# Side-chain swaps in a minibinder against a nuclear transport factor 2 family protein

The binder covers a mostly helical patch on a nuclear transport factor 2 family protein from Hyphomicrobiales. This surface mixes hydrophobic side chains with glycines and charged residues, and it extends into neighboring loops and the start of a strand.

The target sequence, which may be one domain of the protein: MSRNYEAIREHYAGNDRGDLDAMLAPVTGQTVWREMEGSAYPGTYVGRGDIIAGVFQKIGTDWENYRFTLDRLIDGGDTIVAIGTYSGTFKKTGKAMSARVVHVWDMEDGHAARFEQFADTRMMEKATR

The starting minibinder, 93 residues long: NDDDEELNDEELKEDHKEFLKLVKKQMRVVLEDFFDESKVDKLVKQAVKVAKKYVKKNPKKKLKGQRLRIAQGLMAKFDKEIKKGRKKKGLKN

Co-folded model of the target and the binder:
Amino acid sequence: MSRNYEAIREHYAGNDRGDLDAMLAPVTGQTVWREMEGSAYPGTYVGRGDIIAGVFQKIGTDWENYRFTLDRLIDGGDTIVAIGTYSGTFKKTGKAMSARVVHVWDMEDGHAARFEQFADTRMMEKATR
Amino acid sequence: NDDDEELNDEELKEDHKEFLKLVKKQMRVVLEDFFDESKVDKLVKQAVKVAKKYVKKNPKKKLKGQRLRIAQGLMAKFDKEIKKGRKKKGLKN
């Protein structure tokens, strides 16, 4: 398995255990993080602060027990693809969500140059109504 | 949900100390992207105060396992300041 694969595996493991350093390790100030149009927090975020504030802090506000469960991690060398499932309960409605997700990581020099999310936006949106 | 059954008072104090450290670390990471060191120090102190009030209001709440998610949700109170800093960098969203 490539160094990139192990770095991204540790990112997800770190997120599961609440380890901020492990979660951020592949992310730099130049990382371009794209949340899918139609998802909960769509748009492009650049760097650790932007990503945390624009995505993760909003998730923490809106959702109870929000989780990404990793099912498969594909080692493409400089491209790492994660396949899994988002789950959680939307606080305002009390509705549970489960949505299939793909994350694509484009790696450069041991860090993520780009991250792109592809998600079942219908399943996510249904929990919010 | 059996948070209170697993932790005694000393363990809860340690759990809450780790939460405060996480809040400090996360907010420094966030704010350093947008502000100089002086403003970052000021805002991080404010963020830690918010987190201290939270644990004071929830003295028996086990945060372990959820510290990161709770910290992230709580620190959304600083979104307005972060938006100001984001505009200075020419970022939209």

Binder helix 1 initially lies over target L20, L24, G49 and I52, while helix 3 reaches G18, A53, F56 and Q57. All structures and binding changes here are computed, and no experiment has checked them. Each trial is compared with the parent sequence, meaning the best design up to that point. Swaps always refer to the binder.

## Trial 1: Q66K and R69A

Q66K with R69A gives a large predicted loss. In the parent, loop residue Q66 only grazes target N65, and R69 on helix 3 sits lightly against target G60 and Y66. The variant has no reliable pose, and such faint original contacts do little to explain why. Neither swap is kept.

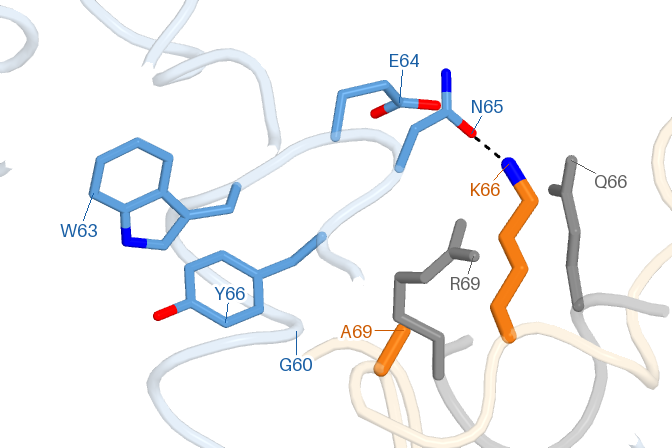
Q66K and R69A near target G60, N65 and Y66, with old side chains gray, new ones orange and target residues blue. In every panel, a dashed line is a polar contact in that particular model; the text follows the consensus of the predictions, so the two can differ.

## Trial 2: V30Y and L91V

With V30Y and L91V, predicted affinity decreases sharply. V30 on helix 1 rests against target G49 and I52, whereas L91 on helix 3 hardly reaches target D50. Tyrosine may be too large for the space valine occupies, but the variant cannot be placed with confidence and L91V could also contribute. The starting design remains the parent.

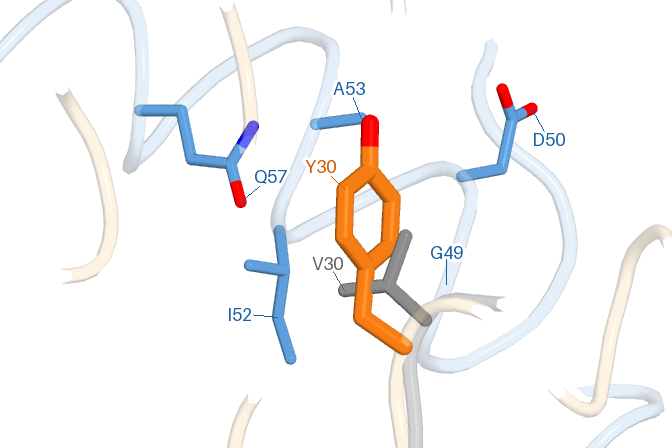
V30Y overlaid on the parent's pose, beside target G49, I52 and A53.

## Trial 3: R69W and Q72L

R69W and Q72L, both on helix 3, bring a predicted gain. Where arginine only brushed the surface, tryptophan lies against target M23, F56, I59 and Y66. Leucine keeps glutamine's contact with target F56 but offers a fully nonpolar side chain. Covering this hydrophobic cluster is a plausible source of the gain, though the two swaps cannot be separated.

The pose also shifts. Binder K61 forms a salt bridge with target E64, and binder Q66 meets target N65 and hydrogen bonds to the target's Y66 backbone. Binder L22 and K25 leave target L20, and K25 loses its salt bridge with target D21. Both swaps enter the parent sequence.

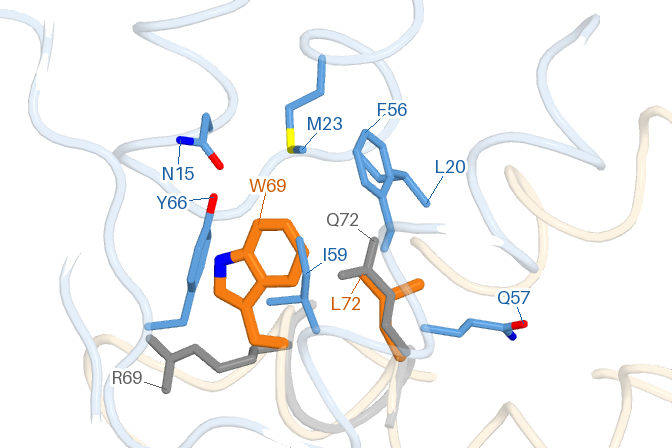
R69W and Q72L with target M23, F56, I59 and Y66.

## Trial 4: G73F and M75K

Combining G73F with M75K produces a large predicted loss. On helix 3, G73 lies just within reach of target Q57, G60 and T61, and the M75 backbone hydrogen bonds to target Q57. No trustworthy pose emerges for the variant. A phenyl ring in place of glycine could force the helix off the surface, though the new lysine may share the blame. Both are dropped.

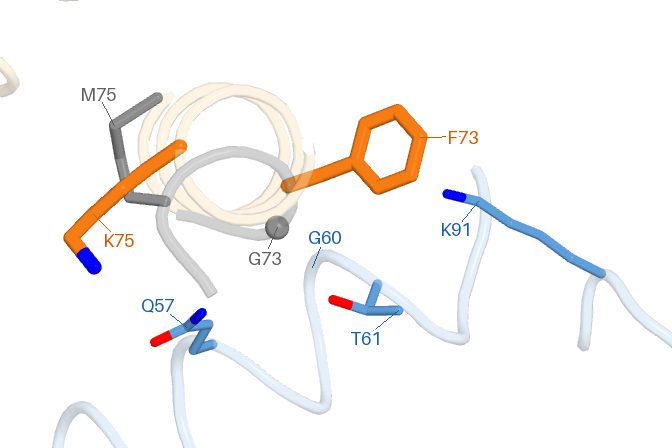
G73F and M75K near target Q57, G60 and T61.

## Trial 5: D33V

Predicted affinity increases with D33V alone. In the current pose, this helix 1 aspartate has no steady partner, while valine settles against target R48. Binder R86 gives up a contact with target G49. An arginine nearby does not always call for an acid: its side chain also has a hydrocarbon stretch, which valine may cover without the cost of stripping water from a charge. V33 is carried forward.

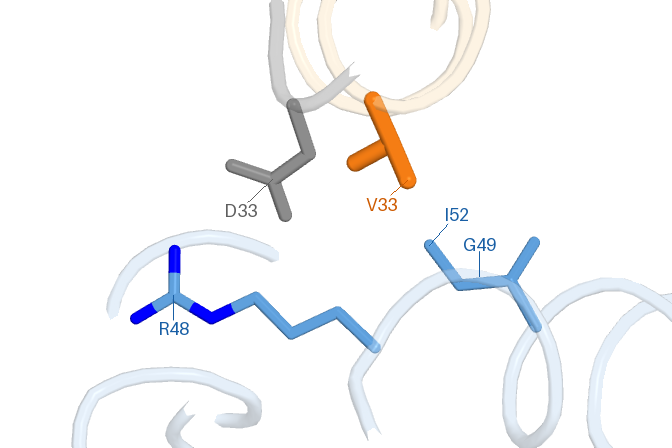
D33V beside target R48, G49 and I52.

## Trial 6: L68S and W69I

L68S with W69I causes a steep drop in predicted affinity. These helix 3 neighbors cover adjoining ground, L68 on target G18, L20 and M23, and W69 on target M23, F56, I59 and Y66. Serine is small and polar, and isoleucine lacks the broad face of tryptophan. Losing so much nonpolar surface at once probably explains why the variant finds no convincing pose. The parent stands.

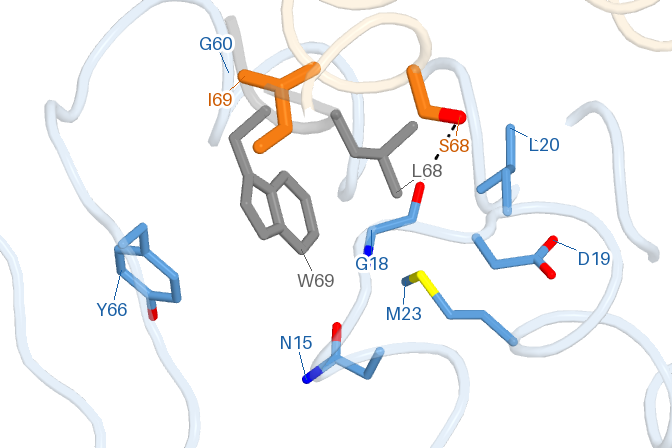
L68S and W69I with target G18, L20, M23 and Y66.

## Trial 7: F34N and R86E

For F34N with R86E, the predicted loss is large. F34 on helix 1 lies on target G49, and R86 on helix 3 forms a salt bridge with target D50. The swaps remove an aromatic ring and put a negative charge near an aspartate. Either could hurt, and the variant's pose is too uncertain to show which does. Neither is retained.

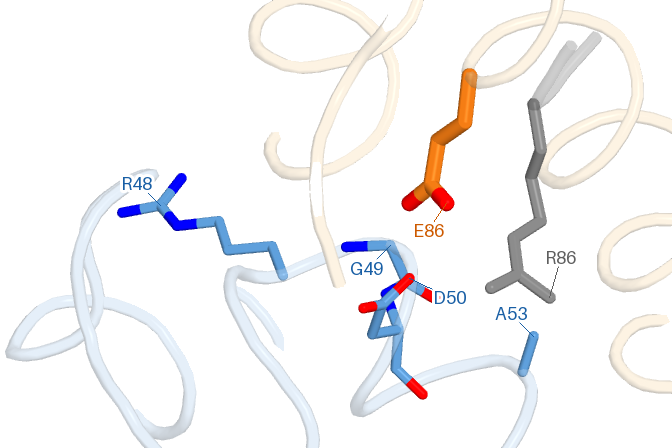
R86E overlaid on the parent's pose, near target G49, D50 and A53.

## Trial 8: G73L and R86Y

Predicted affinity falls steeply with G73L and R86Y. Leucine only skims target G60 and K91. Tyrosine replaces the salt bridge to target D50 with a hydrogen bond and rests against target G49 and D50. Binder V33 gains target I52, and W69 gains target W63 and E64, but binder K61 and Q66 lose their holds on target E64, N65 and Y66. Bulk at position 73 may be displacing the helix, so new contacts need not mean a better fit. The pair is discarded.

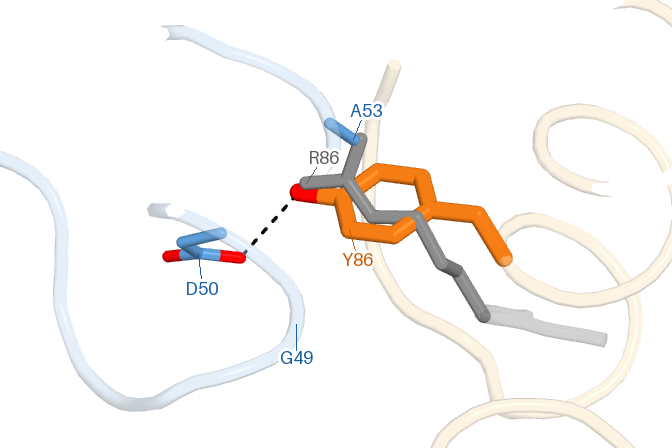
R86Y beside target G49, D50 and A53.

## Trial 9: N1D and A47M

N1D and A47M leave predicted affinity about the same. The N-terminal asparagine has no steady contact, and aspartate only just reaches target R67. Position 47 on helix 2 stays off the target either way. Binder Q66 trades its hydrogen bond to the target's Y66 backbone for bonds to target E64 and N65, with no evident net benefit. The parent is unchanged.

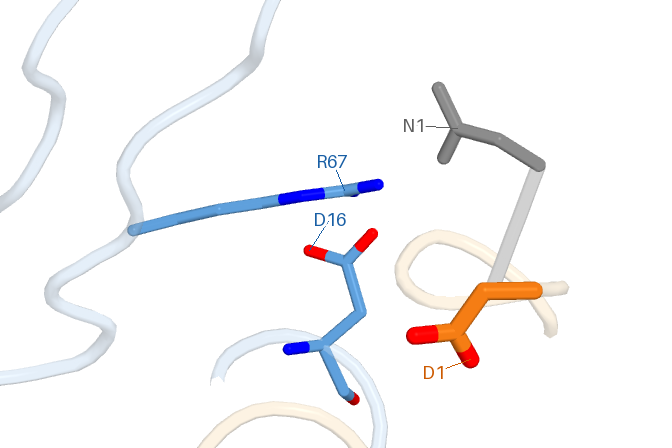
N1D near target D16 and R67, with the old binder overlaid on the new pose.

## Trial 10: A76P and N93R

There is no clear predicted change from A76P with N93R. On helix 3, proline presses against target Q57, which alanine only approached, and binder M75 also packs there. The C-terminal residue moves from a glancing contact with target D50 to equally light ones with target V46, G47 and R48. Binder R86 loses its salt bridge, so either these changes offset one another or none matters much. The swaps are not kept.

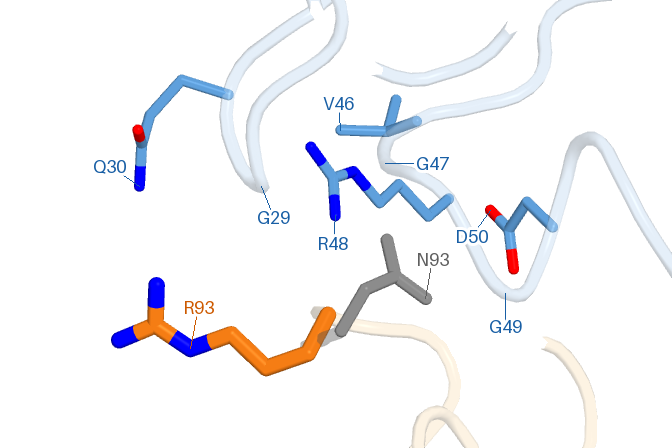
N93R near target V46, G47, R48 and D50.

## Trial 11: V29K and N93E

V29K with N93E is roughly neutral for predicted affinity. V29 on helix 1 touches target L20 and D21, while lysine leaves L20 and forms a salt bridge with D21. The terminal glutamate merely brushes target G29. Binder Q26 loses its contact with target D19 and its hydrogen bond to the L20 backbone, and V33 leaves target R48. The new charge pair may simply offset those losses, and the parent stays.

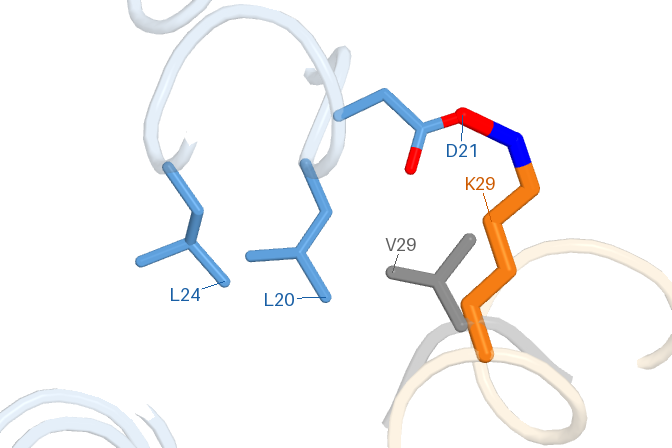
V29K with target L20, D21 and L24.

## Trial 12: F34I

F34I on its own gives a predicted loss. Phenylalanine reaches from helix 1 to target G49, but isoleucine makes no steady contact. Glycine leaves the target backbone exposed, which suits a flat ring, and the shorter, branched isoleucine apparently cannot cover it. Hydrophobicity alone seems insufficient here, so F34 remains.

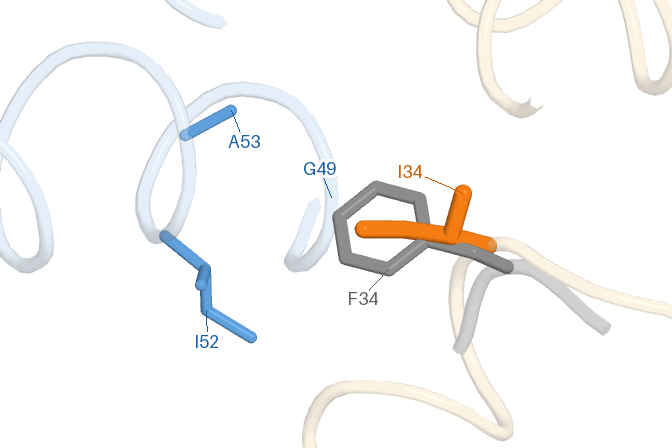
F34I beside target G49, I52 and A53.

## Trial 13: R86P and L91Y

Predicted affinity holds about level with R86P and L91Y, both on helix 3. Proline gives up the salt bridge to target D50, position 91 has no steady contact before or after, and binder M75 gains packing against target Q57. As in trial 10, the bridge looks dispensable, which suggests that its removal alone does not explain trials 7 and 8. The parent is retained.

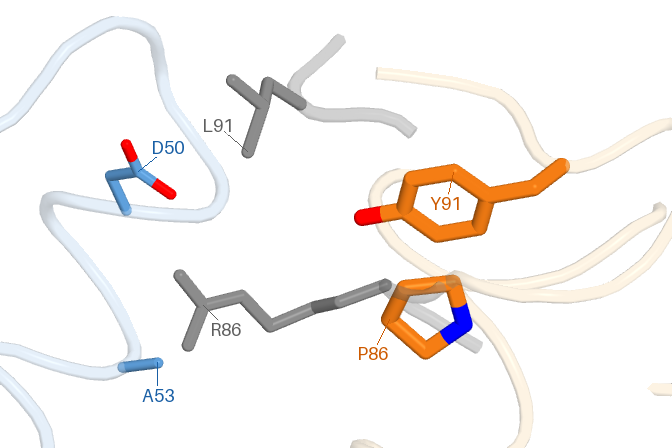
R86P and L91Y near target D50 and A53.

## Trial 14: V33G and G73N

A large predicted loss follows V33G with G73N. Glycine abandons the contact with target R48, while asparagine presses on target G60 and T61. Binder L72 picks up target Q57, but on helix 1, Q26 loses target D19 and its hydrogen bond to L20, and V29 also leaves L20. Every side chain tried at position 73 has now accompanied a large predicted loss. That suggests a tight space, although each came with a second swap. Both changes are dropped.

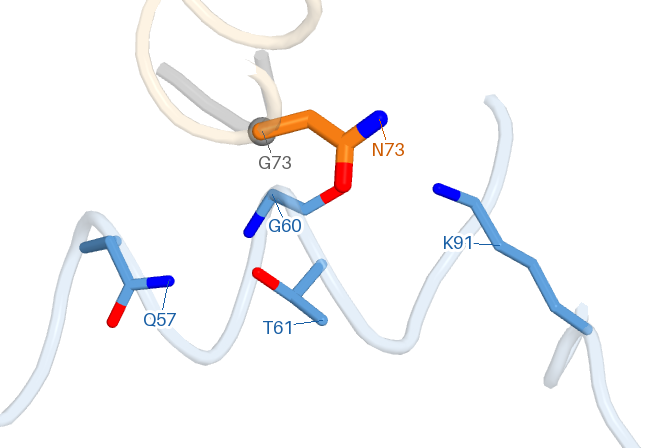
G73N with target Q57, G60 and T61.

## Trial 15: Q66N and A76G

Q66N together with A76G yields a predicted gain. The shorter loop residue keeps its packing on target N65 and its hydrogen bond to the target's Y66 backbone, and adds a bond to the N65 backbone. On helix 3, glycine stays marginally in touch with target Q57 and no longer reaches T61. Asparagine may match the backbone's spacing better, and glycine may let the helix sit more easily, but neither is tested alone. Both join the parent sequence.

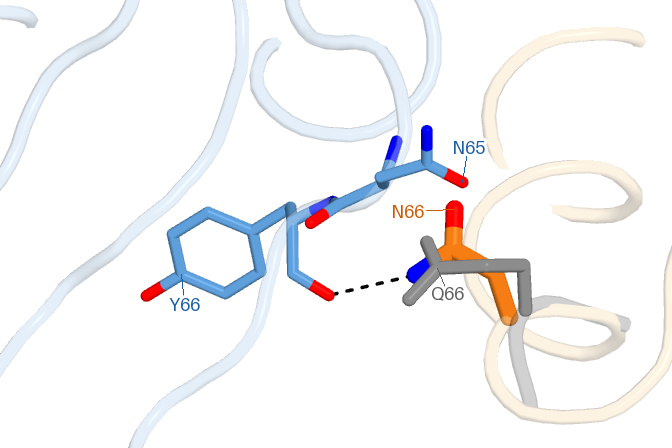
Q66N beside target N65 and Y66.

## Trial 16: Q26K and G65S

With Q26K and G65S, predicted affinity decreases substantially. Q26 on helix 1 lies against target D19 and L20 and hydrogen bonds to the L20 backbone. Lysine exchanges this for salt bridges with target D19 and D21. In the loop, serine loses glycine's faint contact with target R67, and binder N66 loses its bond to the target's N65 backbone. Binder G73 gains a backbone hydrogen bond to target Q57. Exposed salt bridges may be poor compensation, or serine may distort the loop. Neither swap is kept.

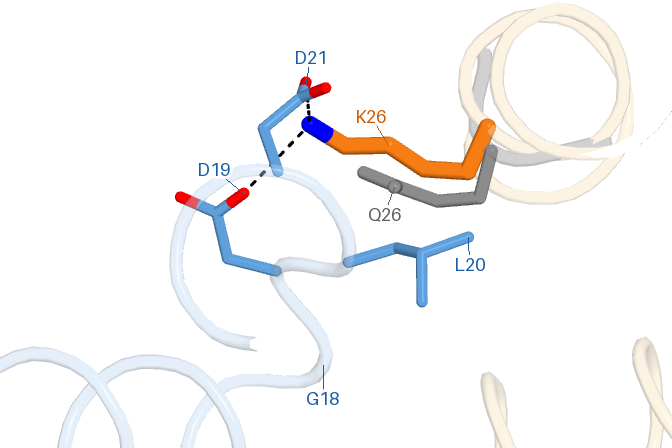
Q26K with target D19, L20 and D21.

## Trial 17: L68F

The single swap L68F lowers predicted affinity. Phenylalanine touches the same target residues as leucine, G18, L20 and M23, yet binder Q26 loses its contact with target D19 and its hydrogen bond to the L20 backbone. The larger ring on helix 3 may nudge helix 1 out of place while reaching nothing new. L68 stays.

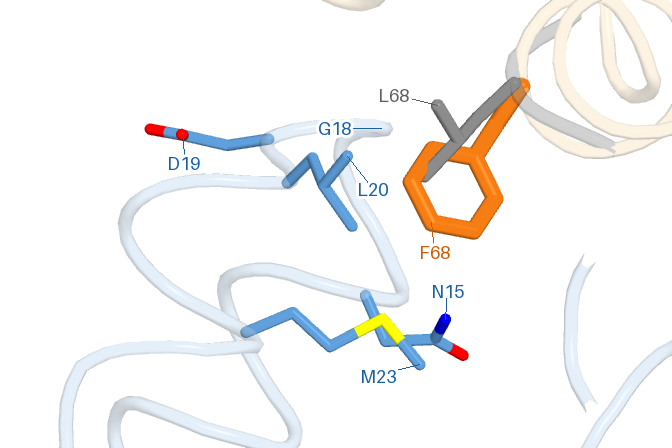
L68F against target G18, L20 and M23.

## Trial 18: F34L and L72V

Pairing F34L with L72V results in a large predicted loss. Like isoleucine before it, leucine at position 34 fails to hold target G49. Valine at 72 keeps target F56 and adds Q57, but binder Q26 loses target D19 and its bond to L20, and V29 slips off L20. The missing ring probably contributes, and the shorter valine may alter how the helices sit. The parent carries on.

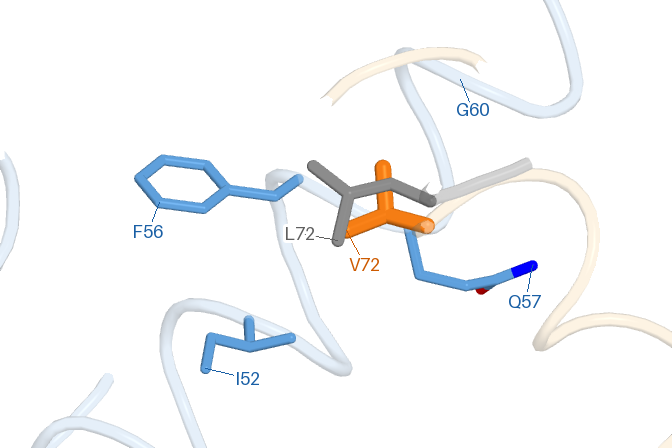
L72V near target I52, F56 and Q57.

## Trial 19: A47M and Y54F

A47M and Y54F make no appreciable difference to predicted affinity. Both lie on helix 2, and neither position contacts the target steadily before or after. A longer side chain and a missing hydroxyl appear to be tolerated this far from the interface, and neither is adopted.

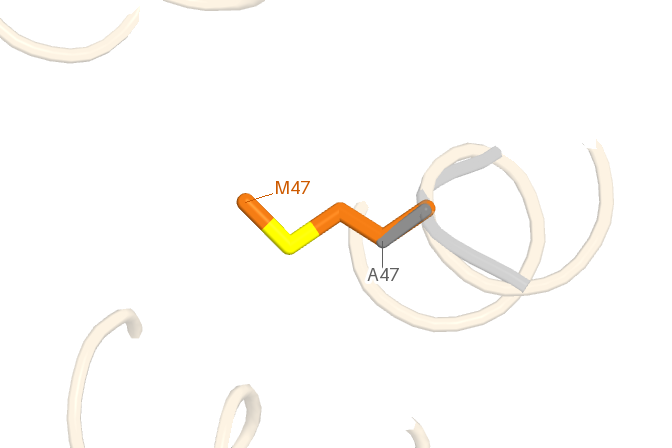
A47M, with no target residue close enough to be drawn.

## The resulting design

The best design comes from trial 15 and carries D33V, Q66N, R69W, Q72L and A76G. It shows a large predicted gain over the start, and its interface is modelled with confidence.

Its sequence: NDDDEELNDEELKEDHKEFLKLVKKQMRVVLEVFFDESKVDKLVKQAVKVAKKYVKKNPKKKLKGNRLWIALGLMGKFDKEIKKGRKKKGLKN

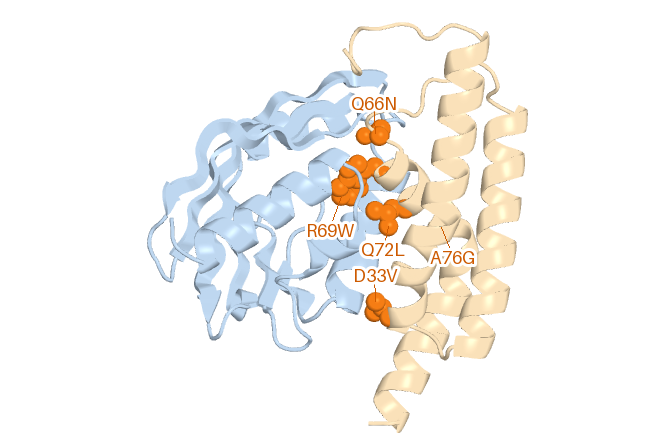
The whole final complex, with the target pale blue, the binder pale orange and side chains that differ from the start as orange spheres.

## What this target wants from a binder

The predictions favor a nonpolar center on helix 3: a broad aromatic at 69 over target M23, F56, I59 and Y66, leucine at 72 on target F56, and leucine rather than phenylalanine at 68 on target G18, L20 and M23. On helix 1, they favor an aromatic ring at 34 over target G49 and valine rather than aspartate at 33 against target R48. Binder V29 and V30 extend this packing to target L20 and I52.

Around that center, the favored design uses neutral amides to bond to the target backbone, with binder N66 at target N65 and Y66, and binder Q26 at target L20. Salt bridges join binder D3, K61 and R86 to target R67, E64 and D50, respectively, although the last appears optional.

The predictions argue against aliphatic replacements for F34 and against shrinking L68 and W69 together. More tentatively, since the evidence comes from paired swaps, they favor keeping glycine at 73, avoiding bulk at 30, and not trading a backbone hydrogen bond at 26 for exposed salt bridges. The swaps tried on helix 2 and at the terminal residues offer no predicted benefit.